# Mutational analysis of a minibinder against a bacterial protein adenylyltransferase

The target was a bacterial protein adenylyltransferase, possibly a single domain of the full enzyme. Its binding site consisted mainly of helical surface, bordered by loops.

Target sequence: MKRYKVAKPHLIPNTNVLKNIPGITSQEDLDRFELLSFLARLDTTPEGDLSTNHLKKIHAHSLQDVYEWAGEFRNVPIEKGTSVFCRPEFIVQEIDKITKSINIIKLKKMDFKMFSKNPAEIVGELNAVHPFLDGNGRAVRVYAQKLSKTVGYELNVSDLRGDAWNEASEKSFLGDNQLLYQILQEHLSQI

The starting design was a two-helix minibinder of 64 residues: RRRRRWRDRSSRFMARLLRDIAPKLRRFMPLRSAARKRGRPPSPEAEAILEDLLQLATYLRWYE

Modelled complex:
């Protein structure tokens, strides 16, 4: 995933690398450590009620070995190309809108075909906000897994990766969820 | 049957890899945290463990 422009106080001096607990100064090595730490904690991610706080707890659990700010929404703007993500003062409001829109009773009444579009819509909306300094994609994938499990479906997060996932996420940011629908449908199964 | 066998082998390799990684991470993090609280550089033990972890992480690239 491409790096976002971030204010200098969050970076290791004289680098474009985020400050991190291990003190890693190479972006390649930080990416490896982040993945390793995420996978090592994936099977113990906290259960919850799919609230905004549950999303924050997922991020905290998954990234606690990497970043001291794990579980905290960013308080600075971030950019990618010419696009600017949600302003920090509105992040809580926008995330609350998304998490409060989830109606588990309604989702449980849907057949597989109807349900399978809903994780993609939620993922797309959360990604459009980008509430954390980093680790957004990982936290959102786990959140989608928790949502799916609550409804009675298994979503294999370790398969939502690589170029296919990155392309789907980029298209979704631009308003086209078709690739997200496809990749999530392919990795959902009924429990 | 072929798809299930491939998936089973992949899952077993990943489980073994993570089983090797987890204890190293559990040893590394307290050492690193203690050094950070005292404003000291990582200990030689912590540096060696981090190097091992980063080397193990290269195998995750093959399965990503």
């Amino acid at each position: 995933m491409k790096r976002y422009k971030v204010a200098k106080p969050h970076l290791i001096p004289n680098t474009n690398v985020l400050k991190n607990i291990p003190g890693i100064t190479s972006q390649e090595d930080l990416d490896r450590f982040e993945l390793l730490s995420f996978l090592a904690r994936l099977d113990t991610t906290p259960e919850g009620d799919l609230s905004t706080n549950h999303l924050k707890k997922i991020h905290a659990h998954s990234l606690q070995d990497v970043y001291e700010w794990a579980g905290e929404f960013r308080n600075v703007p971030i950019e990618k190309g010419t696009s600017v993500f949600c302003r920090p003062e509105f992040i809580v409001q926008e995330i609350d809108k998304i998490t409060k829109s989830i109606n588990i009773i309604k989702l449980k009444k849907m057949d597989f075909k109807m349900f399978s579009k809903n994780p993609a819509e939620i993922v797309g909306e959360l990604n459009a906000v980008h509430p954390f300094l980093d680790g957004n994609g990982r936290a959102v994938r786990v959140y989608a897994q928790k949502l799916s499990k609550t409804v009675g479906y298994e979503l294999n997060v370790s398969d939502l990766r690589g170029d296919a996932w990155n392309e789907a996420s980029e298209k979704s940011f631009l308003g086209d969820n078709q690739l997200l629908y496809q990749i999530l449908q392919e990795h959902l199964s009924q429990i | 049957r072929r798809r299930r066998r491939w998936r089973d082998r992949s899952s077993r390799f990943m489980a073994r890899l993570l089983r090797d990684i987890a204890p190293k991470l559990r040893r590394f993090m307290p050492l690193r945290s203690a050094a950070r609280k005292r404003g000291r550089p990582p200990s030689p033990e912590a540096e060696a463990i981090l190097e091992d972890l980063l080397q193990l992480a290269t195998y995750l690239r093959w399965y990503e």

All structures and binding outcomes described here were predicted by computer rather than measured. A script chose the mutations, and each candidate was made from and compared with the incumbent, the best design up to that point.

## Candidate 1: S11R

Predicted affinity following S11R turned out essentially unchanged. S11, in the binder's first helix, had no stable target contact, whereas arginine formed a salt bridge with target D159. The cost of desolvating the charges may have offset their attraction. The starting design remained the incumbent.

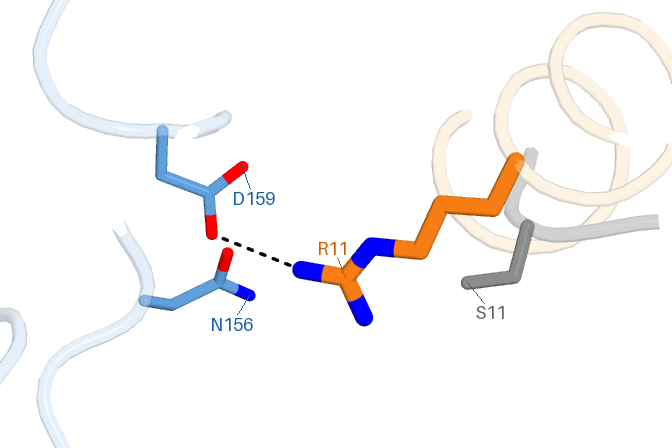
S11R beside target N156 and D159, with the old side chain in gray, the new one in orange and target residues in blue. Only one of the repeated predictions is pictured each time, with dashes for its possible hydrogen bonds; some don't hold up in repeat predictions, and the text doesn't count them.

## Candidate 2: F28D/L50A

With F28D/L50A, modeled binding suffered severely. F28 in the first helix had rested against target P22 and F33, and L50 in the second against target I24 and F33. The candidate could not be placed reliably. Adding charge and removing bulk probably disrupted this hydrophobic cluster, although the two effects could not be separated.

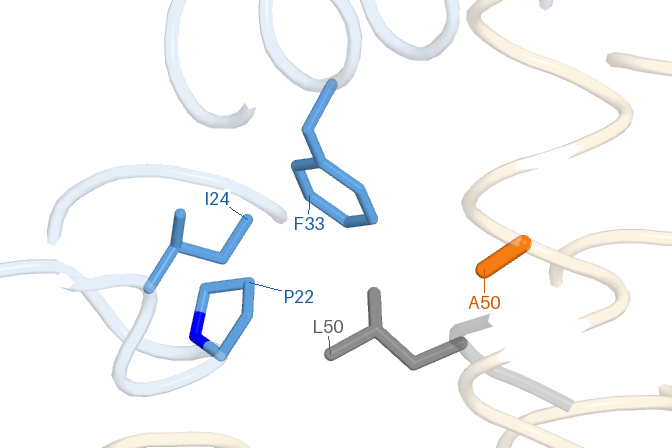
L50A, with the candidate superimposed on the earlier pose, near target P22, I24 and F33.

## Candidate 3: L25Q

The mutation modeled here was L25Q, and it appeared to impair binding. L25, in the first helix, had contacted target F33, L36 and D65, but the glutamine variant yielded no dependable pose. A polar amide presumably suited this largely nonpolar patch poorly.

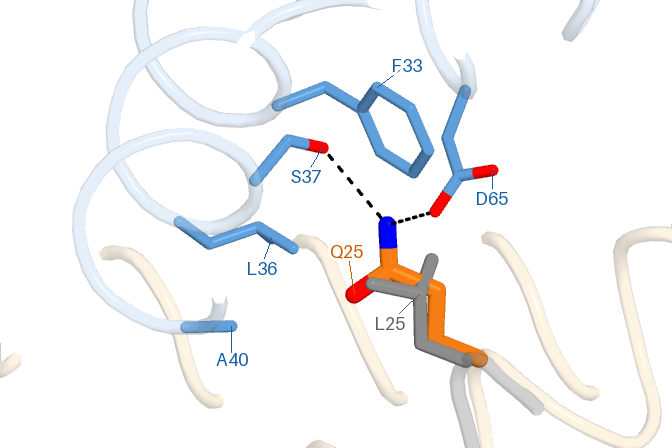
L25Q with target F33, L36, S37, A40 and D65.

## Candidate 4: A57R/E64Y

Computed affinity following A57R/E64Y was far lower. A57, in the second helix, had lain against target R32, while the terminal E64 had touched target R161 and shared a backbone hydrogen bond with it. The new binding geometry was uncertain. Arginine may have crowded and repelled target R32, but the tyrosine could also have contributed.

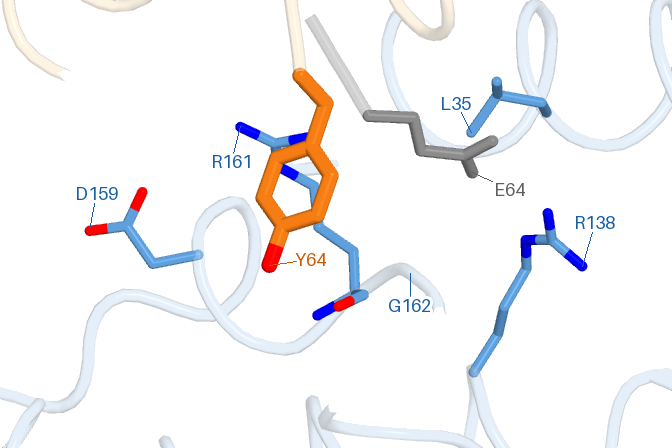
E64Y, with the candidate superimposed on the earlier pose, near target L35, R138, D159, R161 and G162.

## Candidate 5: L60V/E64D

In the case of L60V/E64D, predicted binding suffered. L60, in the binder's C-terminal loop, had spanned target L35, L36 and L39, whereas the shorter valine reached only L35. D64 formed a salt bridge with target R161 in place of the earlier contacts, and binder L25 parted from target D65. The lost packing may have outweighed the new ion pair.

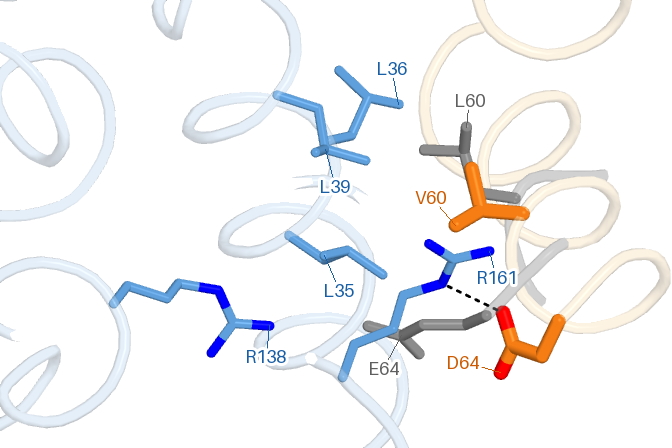
L60V/E64D with target L35, L36, L39, R138 and R161.

## Candidate 6: M14Q

When modeled, M14Q appeared to enhance binding. M14, in the first helix, had only grazed target L39, and glutamine made no persistent contact. Elsewhere, binder W62 gained packing against target L35 and S158, while binder L25 lost target D65. The local contacts did not explain the gain, which may have been indirect. This candidate became the incumbent.

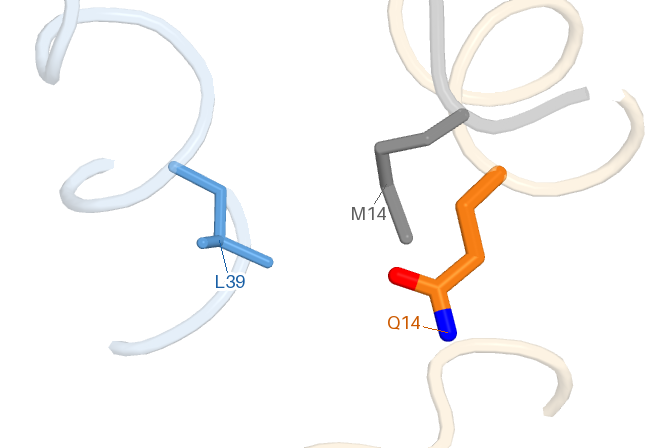
M14Q beside target L39.

## Candidate 7: R38A/R61E

Predicted affinity following R38A/R61E turned out higher. In the binder's terminal loop, R61 had sat near the likewise positive target R161, whereas glutamate packed against target R32 and formed a salt bridge with it. Position 38, in the first helix, had no stable contact before or after, and binder L25 regained target D65. Exchanging repulsion for attraction was a plausible cause, though neither mutation was tested alone. Both were carried forward with M14Q.

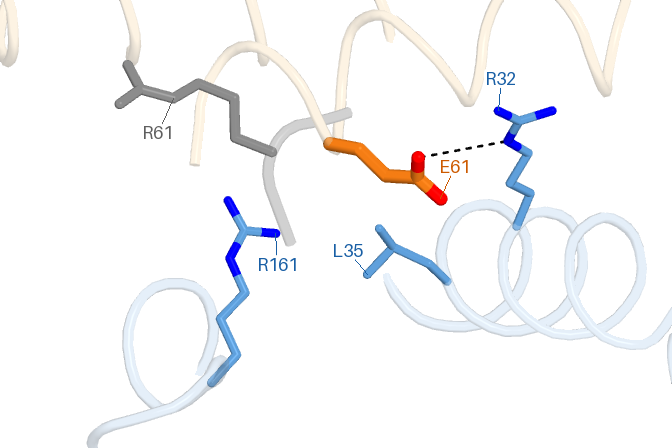
R61E with target R32, L35 and R161.

## Candidate 8: T58D/L60I

As for T58D/L60I, computed binding suffered. In the second helix, aspartate replaced the packing of T58 against target R32 with a salt bridge. Isoleucine at position 60 kept target L39 but lost L35 and L36, and binder L25 lost target D65. As in candidate 5, an added ion pair apparently failed to compensate for reduced hydrophobic contact.

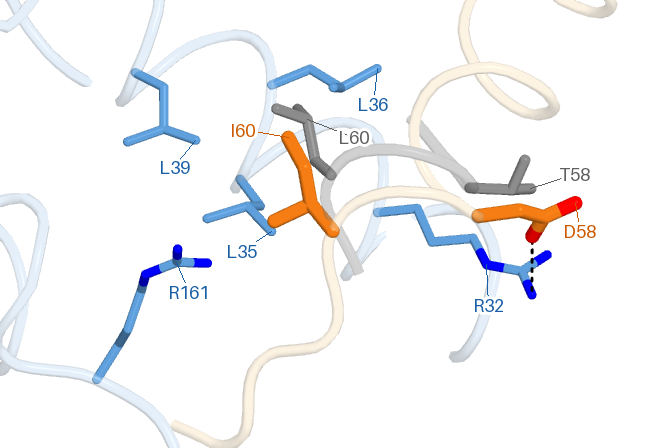
T58D/L60I with target R32, L35, L36, L39 and R161.

## Candidate 9: S11R/L60I

The pair modeled in this case, S11R/L60I, appeared to impair binding. R11 again paired with target D159. I60 retained target L35, L36 and L39 and added a backbone hydrogen bond to target R161, although binder L25 lost target D65. These contacts offered no clear explanation. Because S11R had been neutral earlier, suspicion fell on the β-branched shape of isoleucine.

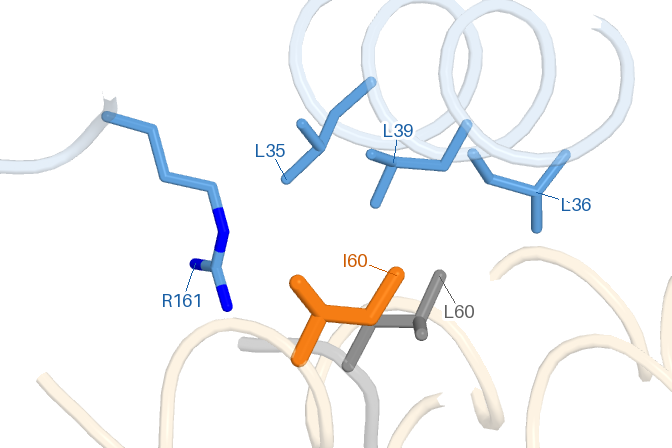
L60I with target L35, L36, L39 and R161.

## Candidate 10: I21M/L25H

Expected affinity following I21M/L25H was lower. Both first-helix positions kept their partners: methionine touched target L36, and histidine touched target F33, L36 and D65 while adding a hydrogen bond to S37. However, binder M29 lost contact with target I21. The new bond may not have repaid the burial of a polar ring, consistent with L25Q, though methionine could have shared responsibility.

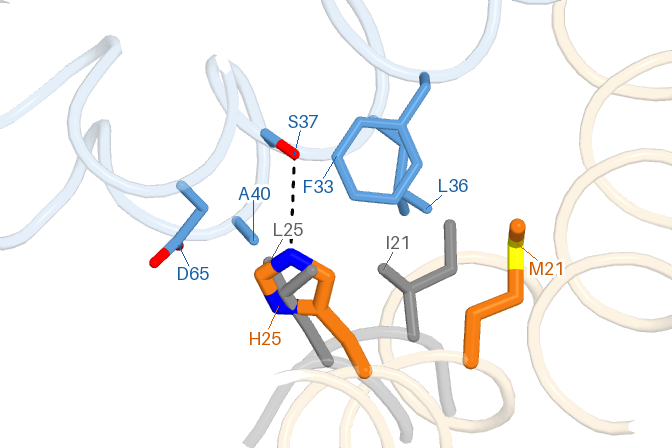
I21M/L25H with target F33, L36, S37, A40 and D65.

## Candidate 11: L56I

With L56I, predicted binding suffered greatly. Neither residue at this second-helix position made lasting contact with the target. Binder L25 lost target D65, but that had also accompanied the gain from M14Q, so the contacts did not account for the decline. β-branching may have disturbed the helix or the binder's internal packing.

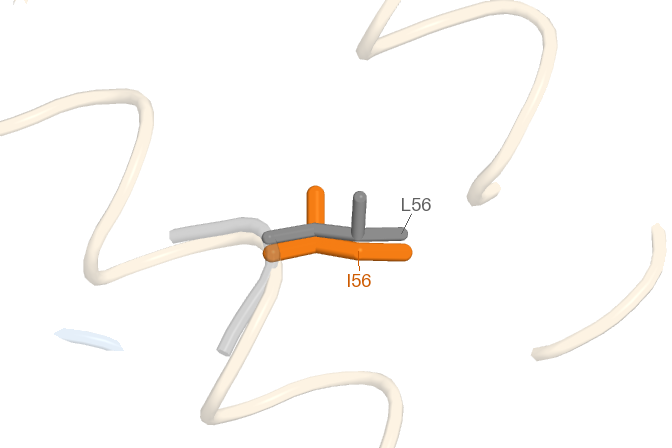
L56I, with no target residue near enough to be drawn.

## Candidate 12: L54F

Modeling L54F indicated sharply impaired binding. L54, in the second helix, had lain against target D29 and F33. Phenylalanine also reached target R32, but the pose shifted. Binder M29 and R36 gained target F33 and P22, respectively, while binder L25 lost target L36 and D65, and binder R32 lost its hydrogen bond to the backbone of target I21. The ring seemed too bulky for the original fit.

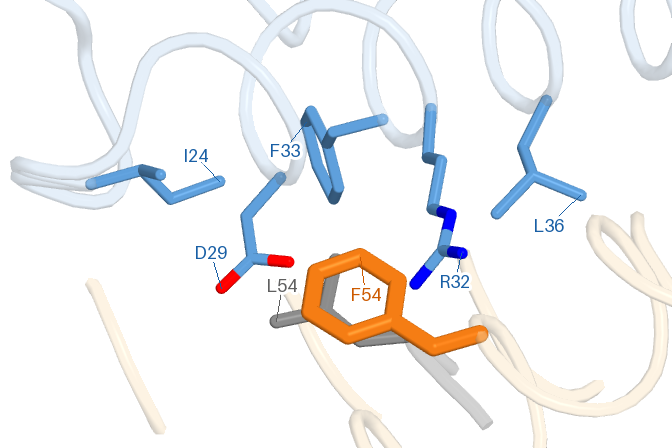
L54F with target I24, D29, R32, F33 and L36.

## Candidate 13: S11R/A22K

Computed affinity following S11R/A22K turned out higher. Neither first-helix position had engaged the target consistently in the incumbent. R11 now paired with target D159, and K22 lay against target A40 and formed a salt bridge with D43, while binder R36 lost packing against target E68. The earlier neutrality of S11R suggested a role for the lysine, but A22K was never tested alone. Both mutations entered the incumbent.

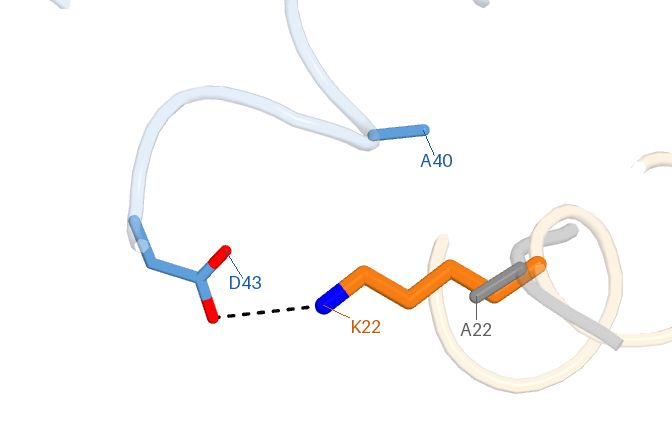
A22K with target A40 and D43.

## Candidate 14: L54F

When L54F was applied to the new incumbent, modeled binding suffered. Phenylalanine kept target D29 but exchanged target F33 for I24, and binder L50 lost target P22. The penalty was smaller than before, yet again suggested that leucine fitted this space better.

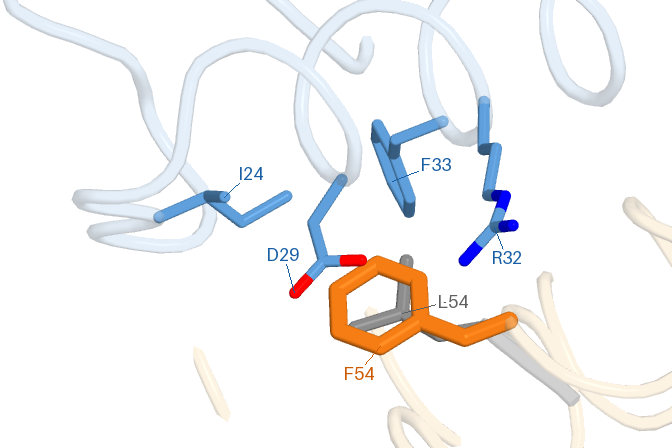
L54F with target I24, D29, R32 and F33.

## Candidate 15: I21V/L60I

The combination modeled here was I21V/L60I, which appeared to weaken binding. V21 still touched target L36, and I60 still touched target L35, L36 and L39. The losses lay along the first helix: L25 left target L36, F28 left target F33, and binder R32 lost its hydrogen bond to the backbone of target P22. Small changes in shape may thus have loosened packing some distance away.

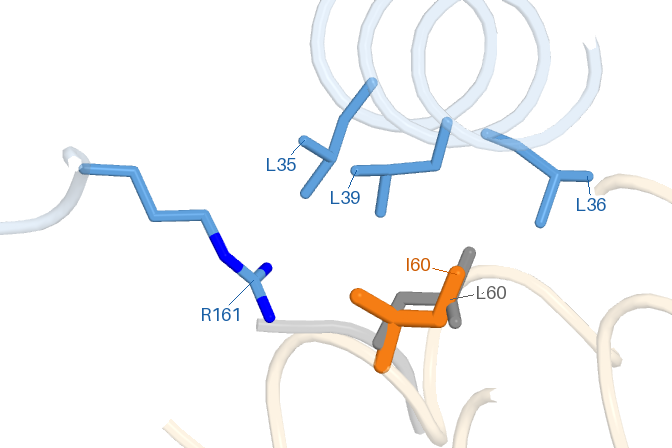
L60I with target L35, L36, L39 and R161.

## Candidate 16: L53V/E64V

Predicted affinity following L53V/E64V was much lower. L53, in the second helix, had contacted target L36, whereas valine met target F33. E64 had only brushed target M1 and N166, and V64 had no stable partner. Binder L25 and F28 lost target L36 and F33, respectively. Disturbed central packing seemed the likelier cause, although the mutations were not separated.

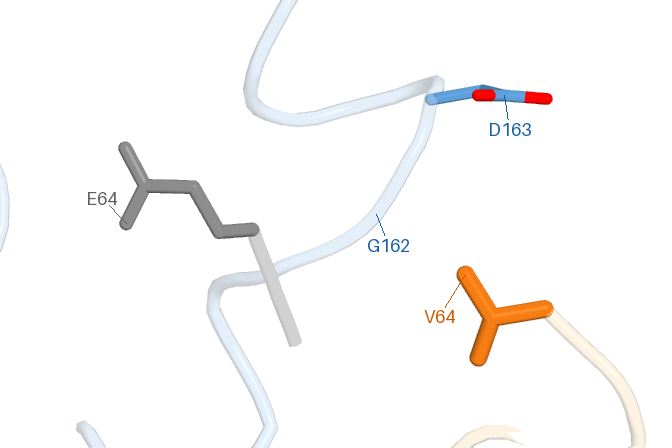
E64V, with the earlier binder superimposed on the new pose, near target G162 and D163.

## The design carrying S11R/M14Q/A22K/R38A/R61E

Candidate 13 was the best design overall, with a confidently modeled interface and far better predicted binding than the starting design. In its complex, binder Q14 formed a hydrogen bond with target R161, and the salt bridge from binder E61 went to target R161 rather than R32.

Final sequence: RRRRRWRDRSRRFQARLLRDIKPKLRRFMPLRSAARKAGRPPSPEAEAILEDLLQLATYLEWYE

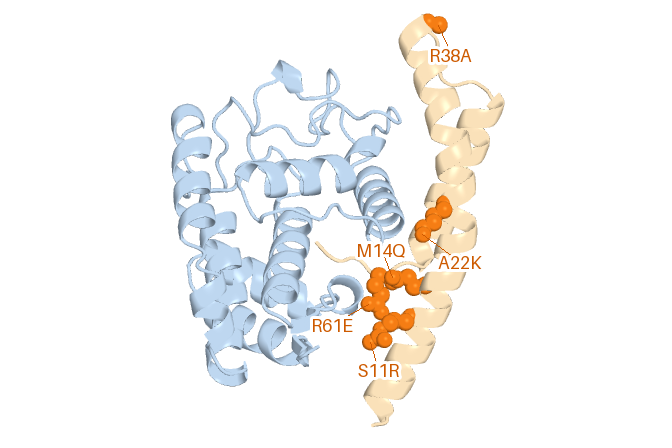
The final complex, with the target in pale blue, the binder in pale orange and side chains that differ from the start as orange spheres.

## What the predictions favored

The predictions favored a closely fitted hydrophobic face against target F33, L35, L36 and L39, supplied by binder L18, I21, L25, F28, L50, L53, L54 and L60. Beside it, binder M29, R32 and R36 held the target loop around I21 and P22, and the small A57 lay against target R32.

Around this center, the favored design carried complementary charges: positive side chains at binder positions 11, 22 and 36 facing target D159, D43 and E68, and an acidic one at 61 near target R32 and R161. Glutamine was preferred to methionine at position 14.

The predictions disfavored polar replacements for L25, phenylalanine at 54 and isoleucine at 56. Candidates with β-branched residues at 53 or 60, replacements for binder I21, arginine at 57, or F28D/L50A also fared worse, although these changes were only tested in pairs. Added salt bridges and hydrogen bonds did not guarantee better predicted binding, and accompanied gains only when the central hydrophobic residues were left intact.